Nanobody design against a DUF3630 family protein

The surface this nanobody covers is made of several strands, the loops beside them and a short helical stretch of a DUF3630 family protein from Pseudomonadota. All structures here are computed, and each change is judged by a prediction of the interface rather than by measurement.

Target sequence: MAKTYLFLKPSELPLSASDLSAESVSPIGAEEVATCLKQALPSLAWSSPTEASGETENGWVEFSQPGEGSTRSLALRCSLRSDYSSLVQSLCDRFGWVAFDQTPMMFQPHRIPTAV

Starting nanobody: QVQLVESGGGLVQPGGSLRLSCAASGSPISDYNIGWYRQAPGKQRELVAHITTSGSTIYADSVKGRFTISRDNAKNTVYLQMNSLKPEDTAVYYCNEGFYLNVGGRYFVFPLQGSWGQGTQVTVSS

Backbone model:
Amino acid sequence: MAKTYLFLKPSELPLSASDLSAESVSPIGAEEVATCLKQALPSLAWSSPTEASGETENGWVEFSQPGEGSTRSLALRCSLRSDYSSLVQSLCDRFGWVAFDQTPMMFQPHRIPTAV
Amino acid sequence: QVQLVESGGGLVQPGGSLRLSCAASGSPISDYNIGWYRQAPGKQRELVAHITTSGSTIYADSVKGRFTISRDNAKNTVYLQMNSLKPEDTAVYYCNEGFYLNVGGRYFVFPLQGSWGQGTQVTVSS
């Protein structure tokens, strides 16, 4: 009942989907994610250093980073009933992240999302 | 948010079998892609097997042909059947909700919950 976007921090941009690998992405630390999301979405409520949620103009969002130690991705969980693609694109543009939805469509900074 | 609890680990001789359980509460497990991961001492956590909501499966090369992941939505549980166990399978096993990505026939699975369970210890030793 929810849509999920997965964000990754590429070592180089633009990232070709064919180059996606453990070497082409770098970990995103919880402090970096928190700094970025507090800048872009200051109204989010943080229930832990790696979990935040709240209302945006696109609707309700829930962000999380899995794990202990190094974190390799950021997940956004949101409603199927609203379009969050502009929010996802703006985060990619702003912070140099790439993102995937579940179809998958690939988002990256300053490029139109593409099916991959 | 679904809560997941691992069980079924134990001590077993090489060549033996175990079945691990990933029991869900708070939500129907039928809504989630689920992965099994393992972590040996001093090593990073690695994906072992993954099952989607539609029943599609992925296995690490090191376990193909020996391990089987399966889903029982009526029991709200995902299983990992481990056969032909080897000492290198010794680890703590964890389950987690997963994000499944297929890019050009290459599969990637990422864990989605920020908190991992306590896991279940599997020890393969003669």
């Amino acid at each position: 009942m929810a849509k999920t976007y997965l964000f990754l921090k590429p070592s180089e941009l633009p990232l070709s989907a064919s180059d996606l690998s453990a070497e082409s992405v770098s970990p995103i630390g919880a402090e970096e994610v928190a700094t970025c999301l507090k800048q872009a979405l200051p109204s989010l409520a943080w229930s832990s250093p790696t979990e935040a949620s709240g209302e945006t103009e696109n609707g309700w969002v829930e962000f999380s980073q899995p794990g202990e130690g190094s974190t390799r991705s950021l997940a956004l969980r949101c409603s199927l009933r609203s379009d969050y693609s502009s929010l996802v694109q703006s985060l990619c543009d702003r912070f140099g992240w790439v993102a995937f939805d579940q179809t998958p469509m690939m988002f990256q900074p300053h490029r139109i999302p593409t099916a991959v | 948010q679904v809560q997941l609890v691992e069980s079924g680990g134990g001590l077993v001789q090489p060549g033996g079998s175990l079945r691990l359980s990933c029991a869900a509460s708070g939500s129907p497990i039928s809504d989630y892609n689920i992965g099994w991961y393992r972590q040996a001492p001093g090593k990073q956590r690695e994906l072992v097997a993954h099952i989607t909501t539609s029943g599609s499966t992925i296995y690490a090369d090191s376990v193909k042909g020996r391990f089987t992941i399966s889903r029982d939505n009526a029991k709200n549980t995902v299983y990992l059947q481990m056969n032909s166990l080897k000492p290198e399978d010794t680890a703590v096993y964890y389950c987690n909700e997963g994000f499944y990505l297929n890019v050009g026939g290459r599969y990637f699975v990422f864990p989605l919950q920020g908190s991992w369970g306590q896991g279940t210890q599997v020890t393969v030793s003669s």

Numbering runs sequentially along each chain, not by an antibody scheme. The nanobody works mainly through its CDR3 loop. Its Phe99 lies against target Thr4, Leu6 and Phe100 through Gln102, while its Glu97 forms a salt bridge with target Arg77. All changes are in the binder, and each mutant is built on and compared with the working design, initially the starting sequence.

The first mutant, valine 103 to glycine with phenylalanine 108 to threonine, is strongly disfavored by the calculation. The original CDR3 side chains rest on target Ala17 and Leu20, respectively. Their smaller replacements end up by target Gln102 in a different pose, suggesting that hydrophobic bulk helps locate the loop.

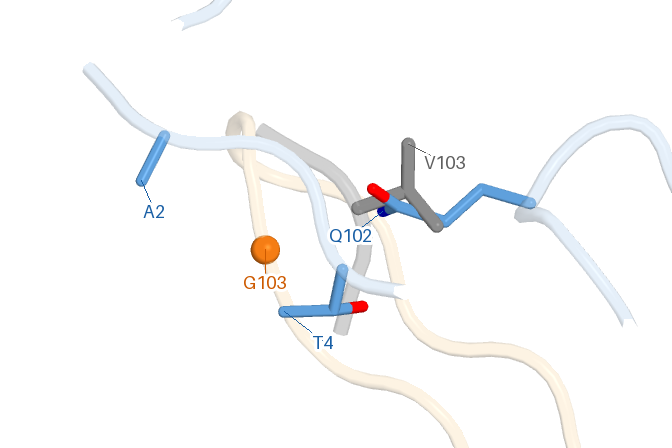
Valine 103 to glycine near target Thr4 and Gln102, the old binder overlaid on the new pose, with old side chains gray, new ones orange and target residues blue. Dashes in these pictures mark polar contacts in a single prediction; the text follows the consensus of the predictions, so the two can differ.

With phenylalanine 110 to tyrosine and leucine 112 to isoleucine, predicted affinity rises. Tyr110 keeps the ring against target Leu6 and Leu8 and also reaches Ser73. Ile112 trades target Thr4 for Ala75 while retaining its backbone hydrogen bond to Ser64, and binder Gly114 gains one to target Glu51. Either change could be responsible, and both enter the working design.

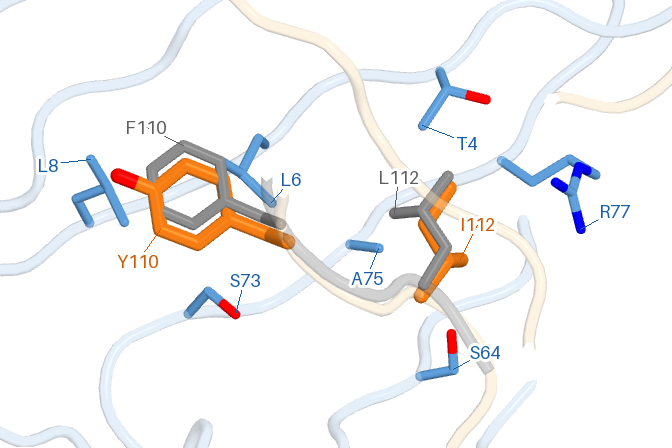
Phenylalanine 110 to tyrosine and leucine 112 to isoleucine, with target Leu6, Leu8, Ser64 and Ala75.

Phenylalanine 99 to leucine plus valine 103 to tyrosine comes out far behind in the prediction. No reliable pose emerges. Leucine may underfill the broad site around target Leu6 and Phe100, or tyrosine may crowd target Ala17.

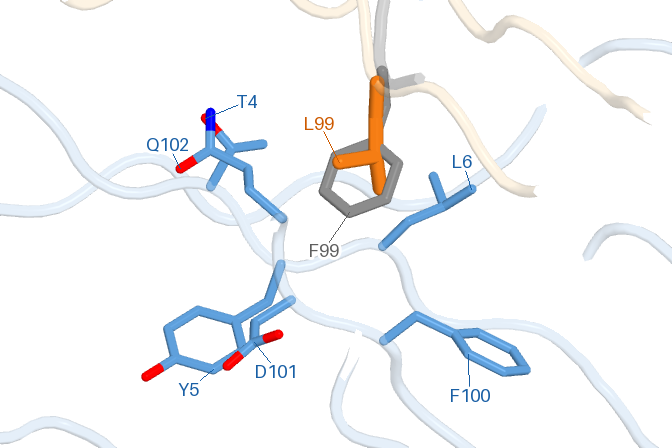
Phenylalanine 99 to leucine, with target Thr4, Leu6 and Phe100.

Asparagine 33 to arginine, proline 111 to tyrosine and serine 115 to glycine together are predicted to diminish binding greatly. In CDR1, Arg33 turns a faint contact with target Gln102 into a hydrogen bond, and Tyr111 still meets target Pro66. However, binder positions 114 and 115 lose their hydrogen bonds to target Glu51, which may outweigh the gain.

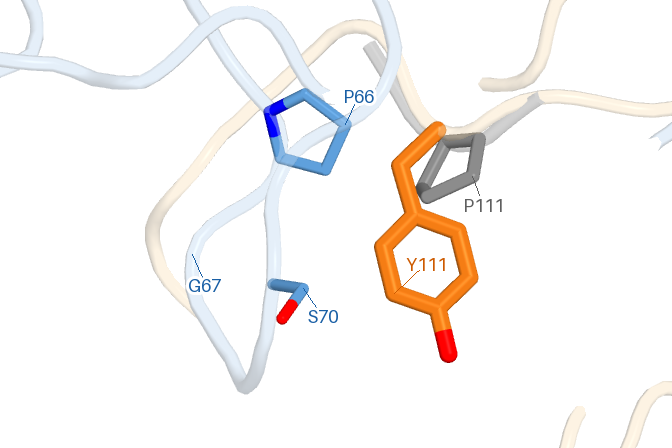
Proline 111 to tyrosine, with target Pro66 and Gly67.

Predicted affinity falls sharply for leucine 101 to arginine, tyrosine 110 to phenylalanine and glycine 114 to phenylalanine. The model cannot place this mutant with confidence. Phe110 was accommodated at the start, so the likelier problems are a charge beside hydrophobic target Phe100 and Pro104, or a ring where glycine approached Glu51.

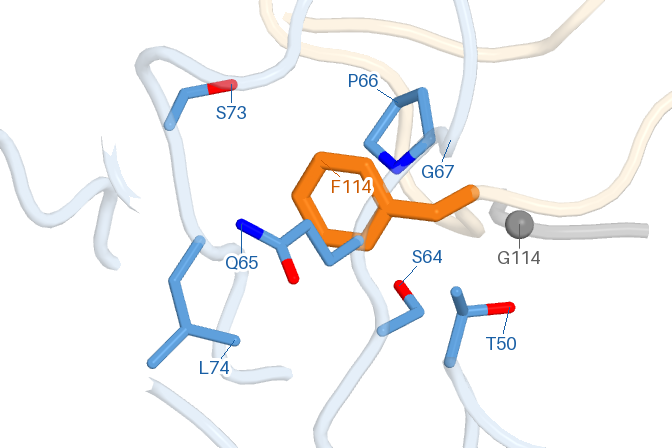
Glycine 114 to phenylalanine, overlaid on the earlier pose, with target Ser64, Gln65 and Pro66.

The calculation heavily disfavors tyrosine 110 to isoleucine with glycine 114 to tryptophan. Ile110 retains target Leu6 but loses Leu8 and Ser73. Trp114 only skims the surface, without glycine's hydrogen bond to target Glu51. Binder Arg106 and Phe108 also release target Leu20, so the disturbance seems to spread along CDR3.

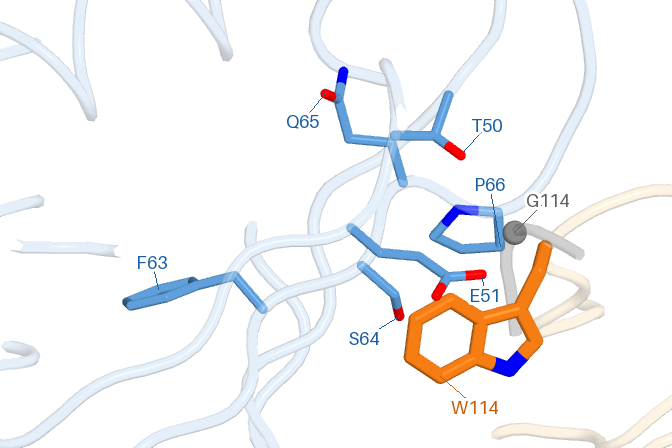
Glycine 114 to tryptophan, with target Thr50, Glu51 and Pro66.

Another mutant combines glutamate 97 to glutamine, tyrosine 110 to lysine and serine 115 to lysine, and predicted affinity drops steeply. The pose changes, and the salt bridge to target Arg77, the ring against Leu6 and Leu8, and the serine's hydrogen bonds to Glu51 all disappear. Neutral glutamine cannot pair charges, and lysine is probably a poor partner for leucines.

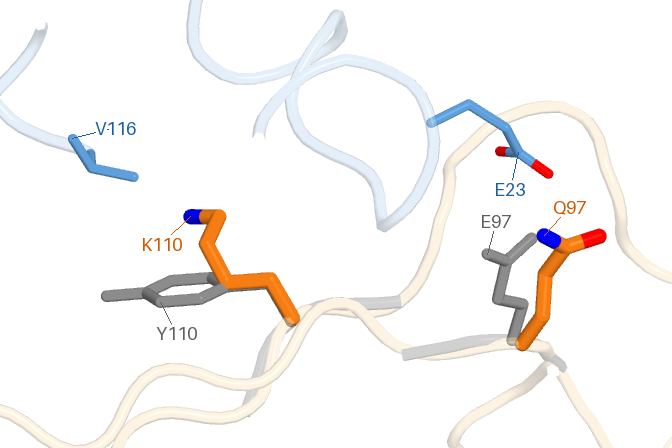
Glutamate 97 to glutamine and tyrosine 110 to lysine, the old binder overlaid on the new pose, with target Glu23 and Val116.

Asparagine 33 to leucine with glycine 114 to serine comes out behind in the prediction. Leu33 settles against target Thr4 and Gln102, and neighboring CDR1 residues gain contacts. Ser114 meets target Pro66 instead of bonding to Glu51, while binder Arg45 loses its salt bridge to target Glu68 and Ile112 its bond to Ser64. The gains apparently do not compensate.

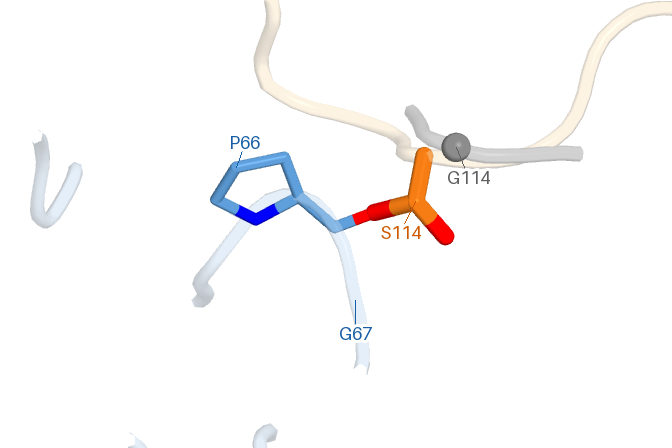
Glycine 114 to serine, the old binder overlaid on the new pose, with target Pro66 and Gly67.

Phenylalanine 99 to methionine, leucine 101 to tyrosine and serine 115 to lysine are strongly disfavored as a set, and the predicted placement is uncertain. The original residues cover the patch around target Phe100 and hydrogen-bond to Glu51, so several supports may be disturbed at once.

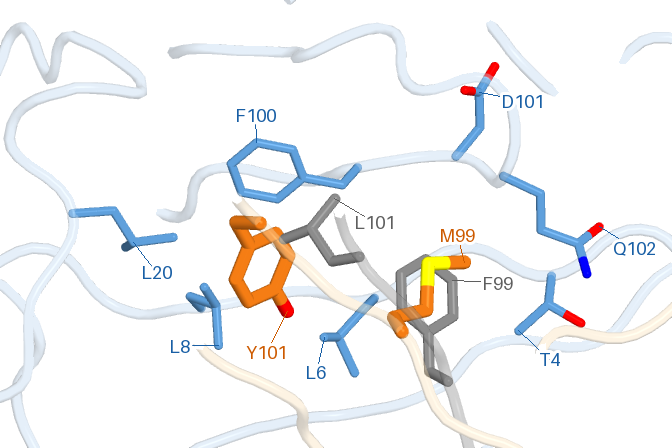
Phenylalanine 99 to methionine and leucine 101 to tyrosine, with target Leu6, Phe100 and Gln102.

Glycine 98 to aspartate, valine 103 to isoleucine and glycine 104 to lysine are together predicted to boost binding. Ile103 keeps target Ala17 and extends to Phe100 and Val116. Asp98 has no lasting target contact and Lys104 only brushes Val116, so fuller hydrophobic packing is a plausible, though unisolated, cause. All three join the working design.

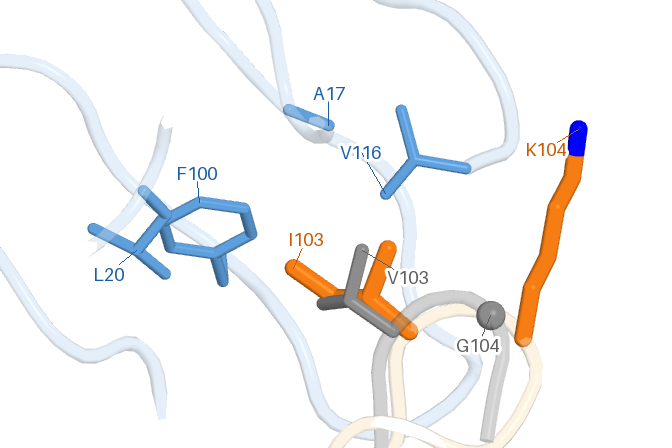
Valine 103 to isoleucine and glycine 104 to lysine, with target Ala17, Phe100 and Val116.

For phenylalanine 99 to tyrosine, isoleucine 112 to histidine and glutamine 113 to serine, predicted affinity falls a long way. Tyr99 hydrogen-bonds to the backbone of target Phe100 and Asp101 but packs less widely. His112 stays on target Ala75 without the bond to Ser64, and Ser113 remains peripheral. Binder Gly114 also loses its bonds to target Glu51 and Gly67.

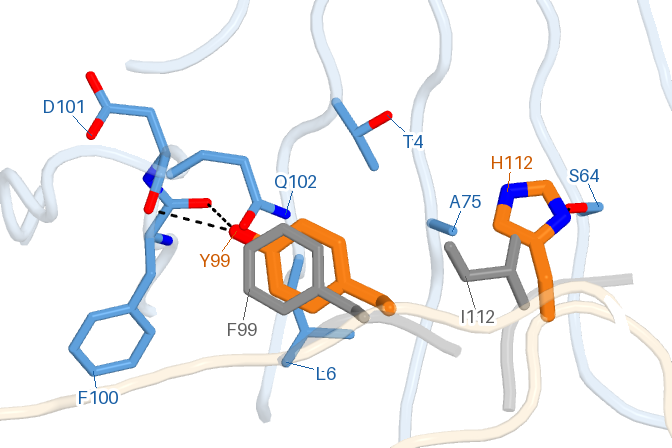
Phenylalanine 99 to tyrosine and isoleucine 112 to histidine, with target Ser64, Ala75, Phe100 and Asp101.

A mutant carrying phenylalanine 99 to leucine, isoleucine 112 to lysine and glycine 114 to glutamine finishes far behind in the prediction. Without a trustworthy pose, contacts cannot explain this, though the changes remove a central ring, put charge by target Ala75 and add bulk where the backbones meet.

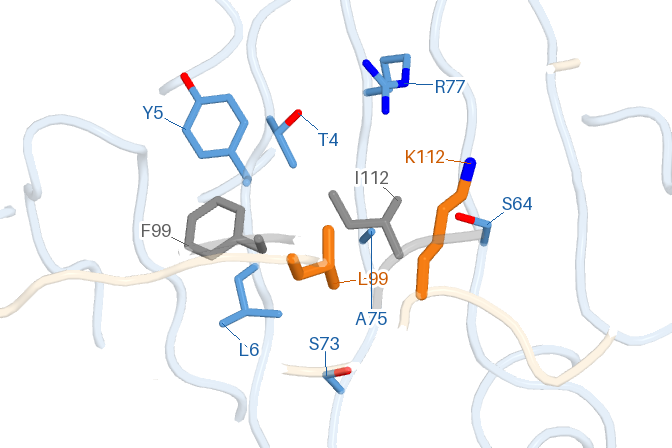
Phenylalanine 99 to leucine and isoleucine 112 to lysine, with target Leu6, Ser64 and Ala75.

Pairing phenylalanine 99 to tyrosine with proline 111 to valine is predicted to diminish binding severely. Tyr99 again exchanges some packing for bonds to the target backbone, and Val111 keeps target Pro66. Binder Gly114 loses target Glu51, and binder Trp116 leaves Pro66. The added hydroxyl or the loss of proline's rigidity may unsettle the loop.

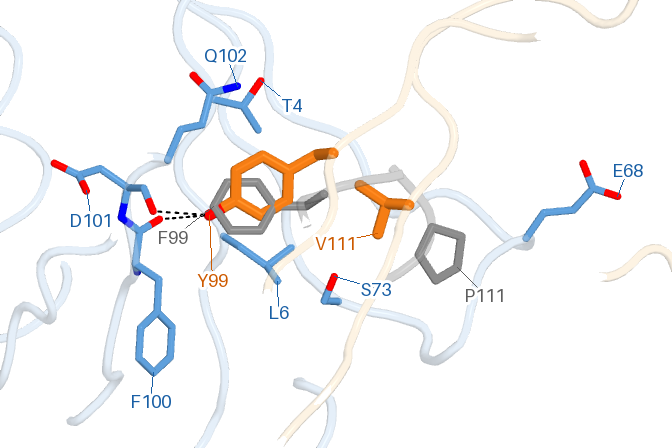
Phenylalanine 99 to tyrosine and proline 111 to valine, with target Leu6, Ser73, Phe100 and Asp101.

Tyrosine 32 to phenylalanine with isoleucine 103 to histidine is disfavored by the calculation. Either CDR1 ring merely grazes target Arg77. His103 keeps target Ala17 and Val116 but exchanges Phe100 for Ser18, hinting that a polar ring suits this site less well.

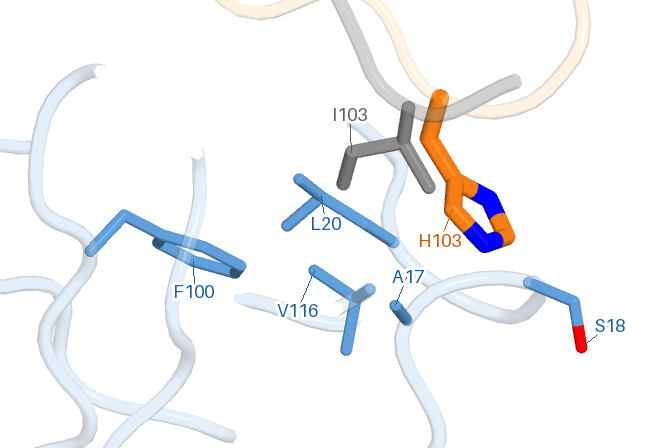
Isoleucine 103 to histidine, with target Ala17, Ser18, Phe100 and Val116.

Predicted affinity is much lower after aspartate 31 to phenylalanine and isoleucine 103 to arginine. Position 31 has no stable target contact either way. Arg103 reaches target Leu20 and hydrogen-bonds to the Val116 backbone but leaves Phe100. The pose shifts and binder Phe99 loses target Thr4, Tyr5 and Asp101, perhaps the cost of accommodating a long, charged side chain.

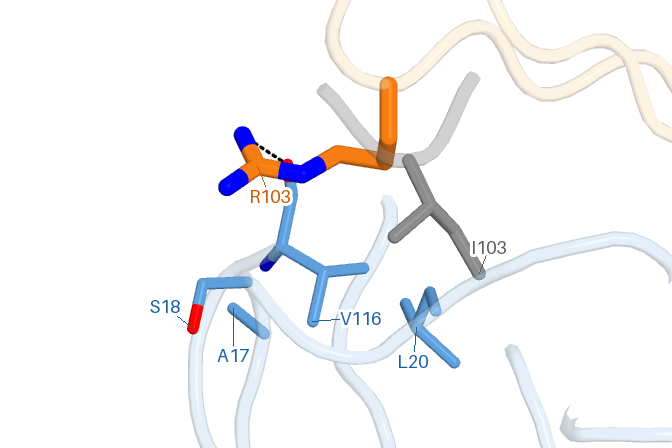
Isoleucine 103 to arginine, the old binder overlaid on the new pose, with target Ala17, Leu20 and Val116.

Leucine 101 to tyrosine, asparagine 102 to glutamine and tyrosine 110 to methionine leave the mutant far behind in the prediction, with no dependable placement. Asn102 was marginal, so altered packing at target Phe100 and Pro104, or at Leu6 and Leu8, seems the likelier cause.

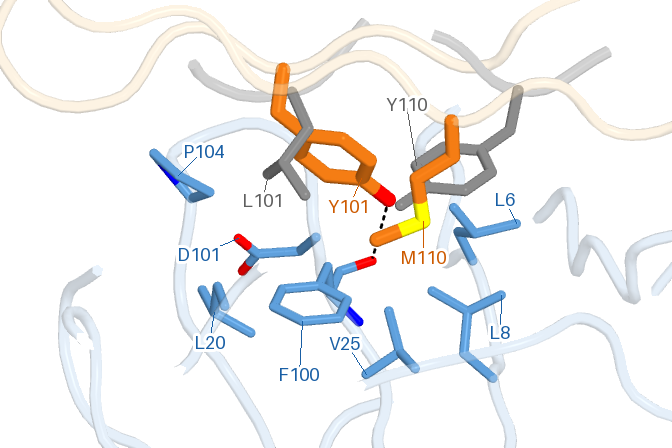
Leucine 101 to tyrosine and tyrosine 110 to methionine, with target Leu6, Leu8, Phe100 and Pro104.

Isoleucine 103 to leucine with glutamine 113 to tryptophan is favored by the calculation. Leu103 adds target Leu20 to Ala17, Phe100 and Val116. Where glutamine made only glancing contacts, Trp113 lies against target Ser64 and Arg77, whose charged group suits an aromatic face. Binder Gly114 exchanges its bond to target Gly67 for one to Ser64, and binder Trp116 bonds to the target Pro66 backbone. Both changes are kept, and either may contribute.

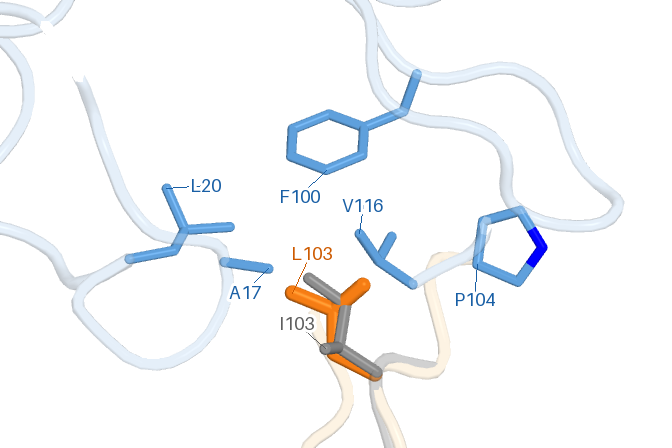
Isoleucine 103 to leucine, with target Ala17, Leu20, Phe100 and Val116.

This working design is the best overall, with a confidently modelled interface and predicted binding far above the start. It carries Asp98, Leu103, Lys104, Tyr110, Ile112 and Trp113.

Final nanobody: QVQLVESGGGLVQPGGSLRLSCAASGSPISDYNIGWYRQAPGKQRELVAHITTSGSTIYADSVKGRFTISRDNAKNTVYLQMNSLKPEDTAVYYCNEDFYLNLKGRYFVYPIWGSWGQGTQVTVSS

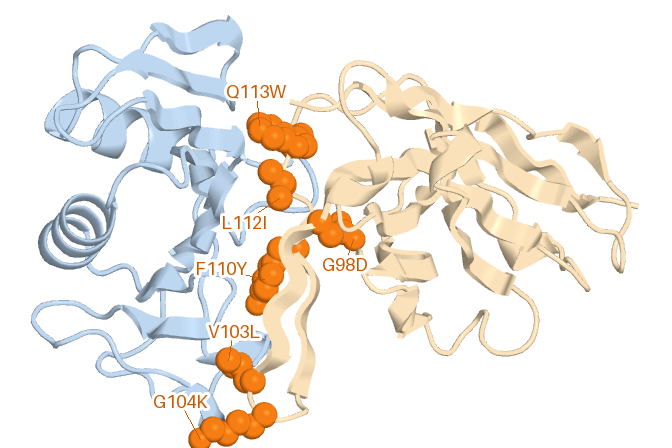
The final complex, with the target pale blue, the binder pale orange and side chains differing from the start as orange spheres.

For this target, the predictions favor a CDR3 that spreads hydrophobic side chains over the patch around target Leu6, Leu8, Leu20 and Phe100. That means binder Phe99, Leu101 and Phe108, an aromatic ring at 110, and leucine or isoleucine at 103. Binder Glu97 and Trp113 engage target Arg77, and binder Arg106 bonds to the backbone around target Ala17. Pro111, Ile112, Gly114 and Ser115 fit the binder against target Glu51 and Ser64 through Pro66.

The predictions disfavor mutants that replace Phe99, give position 114 a side chain, or put charged or polar residues in place of the aliphatic ones at 101, 103 and 112, although every such change was tested alongside others. A new hydrogen bond is not expected to help if it costs established packing or backbone contacts.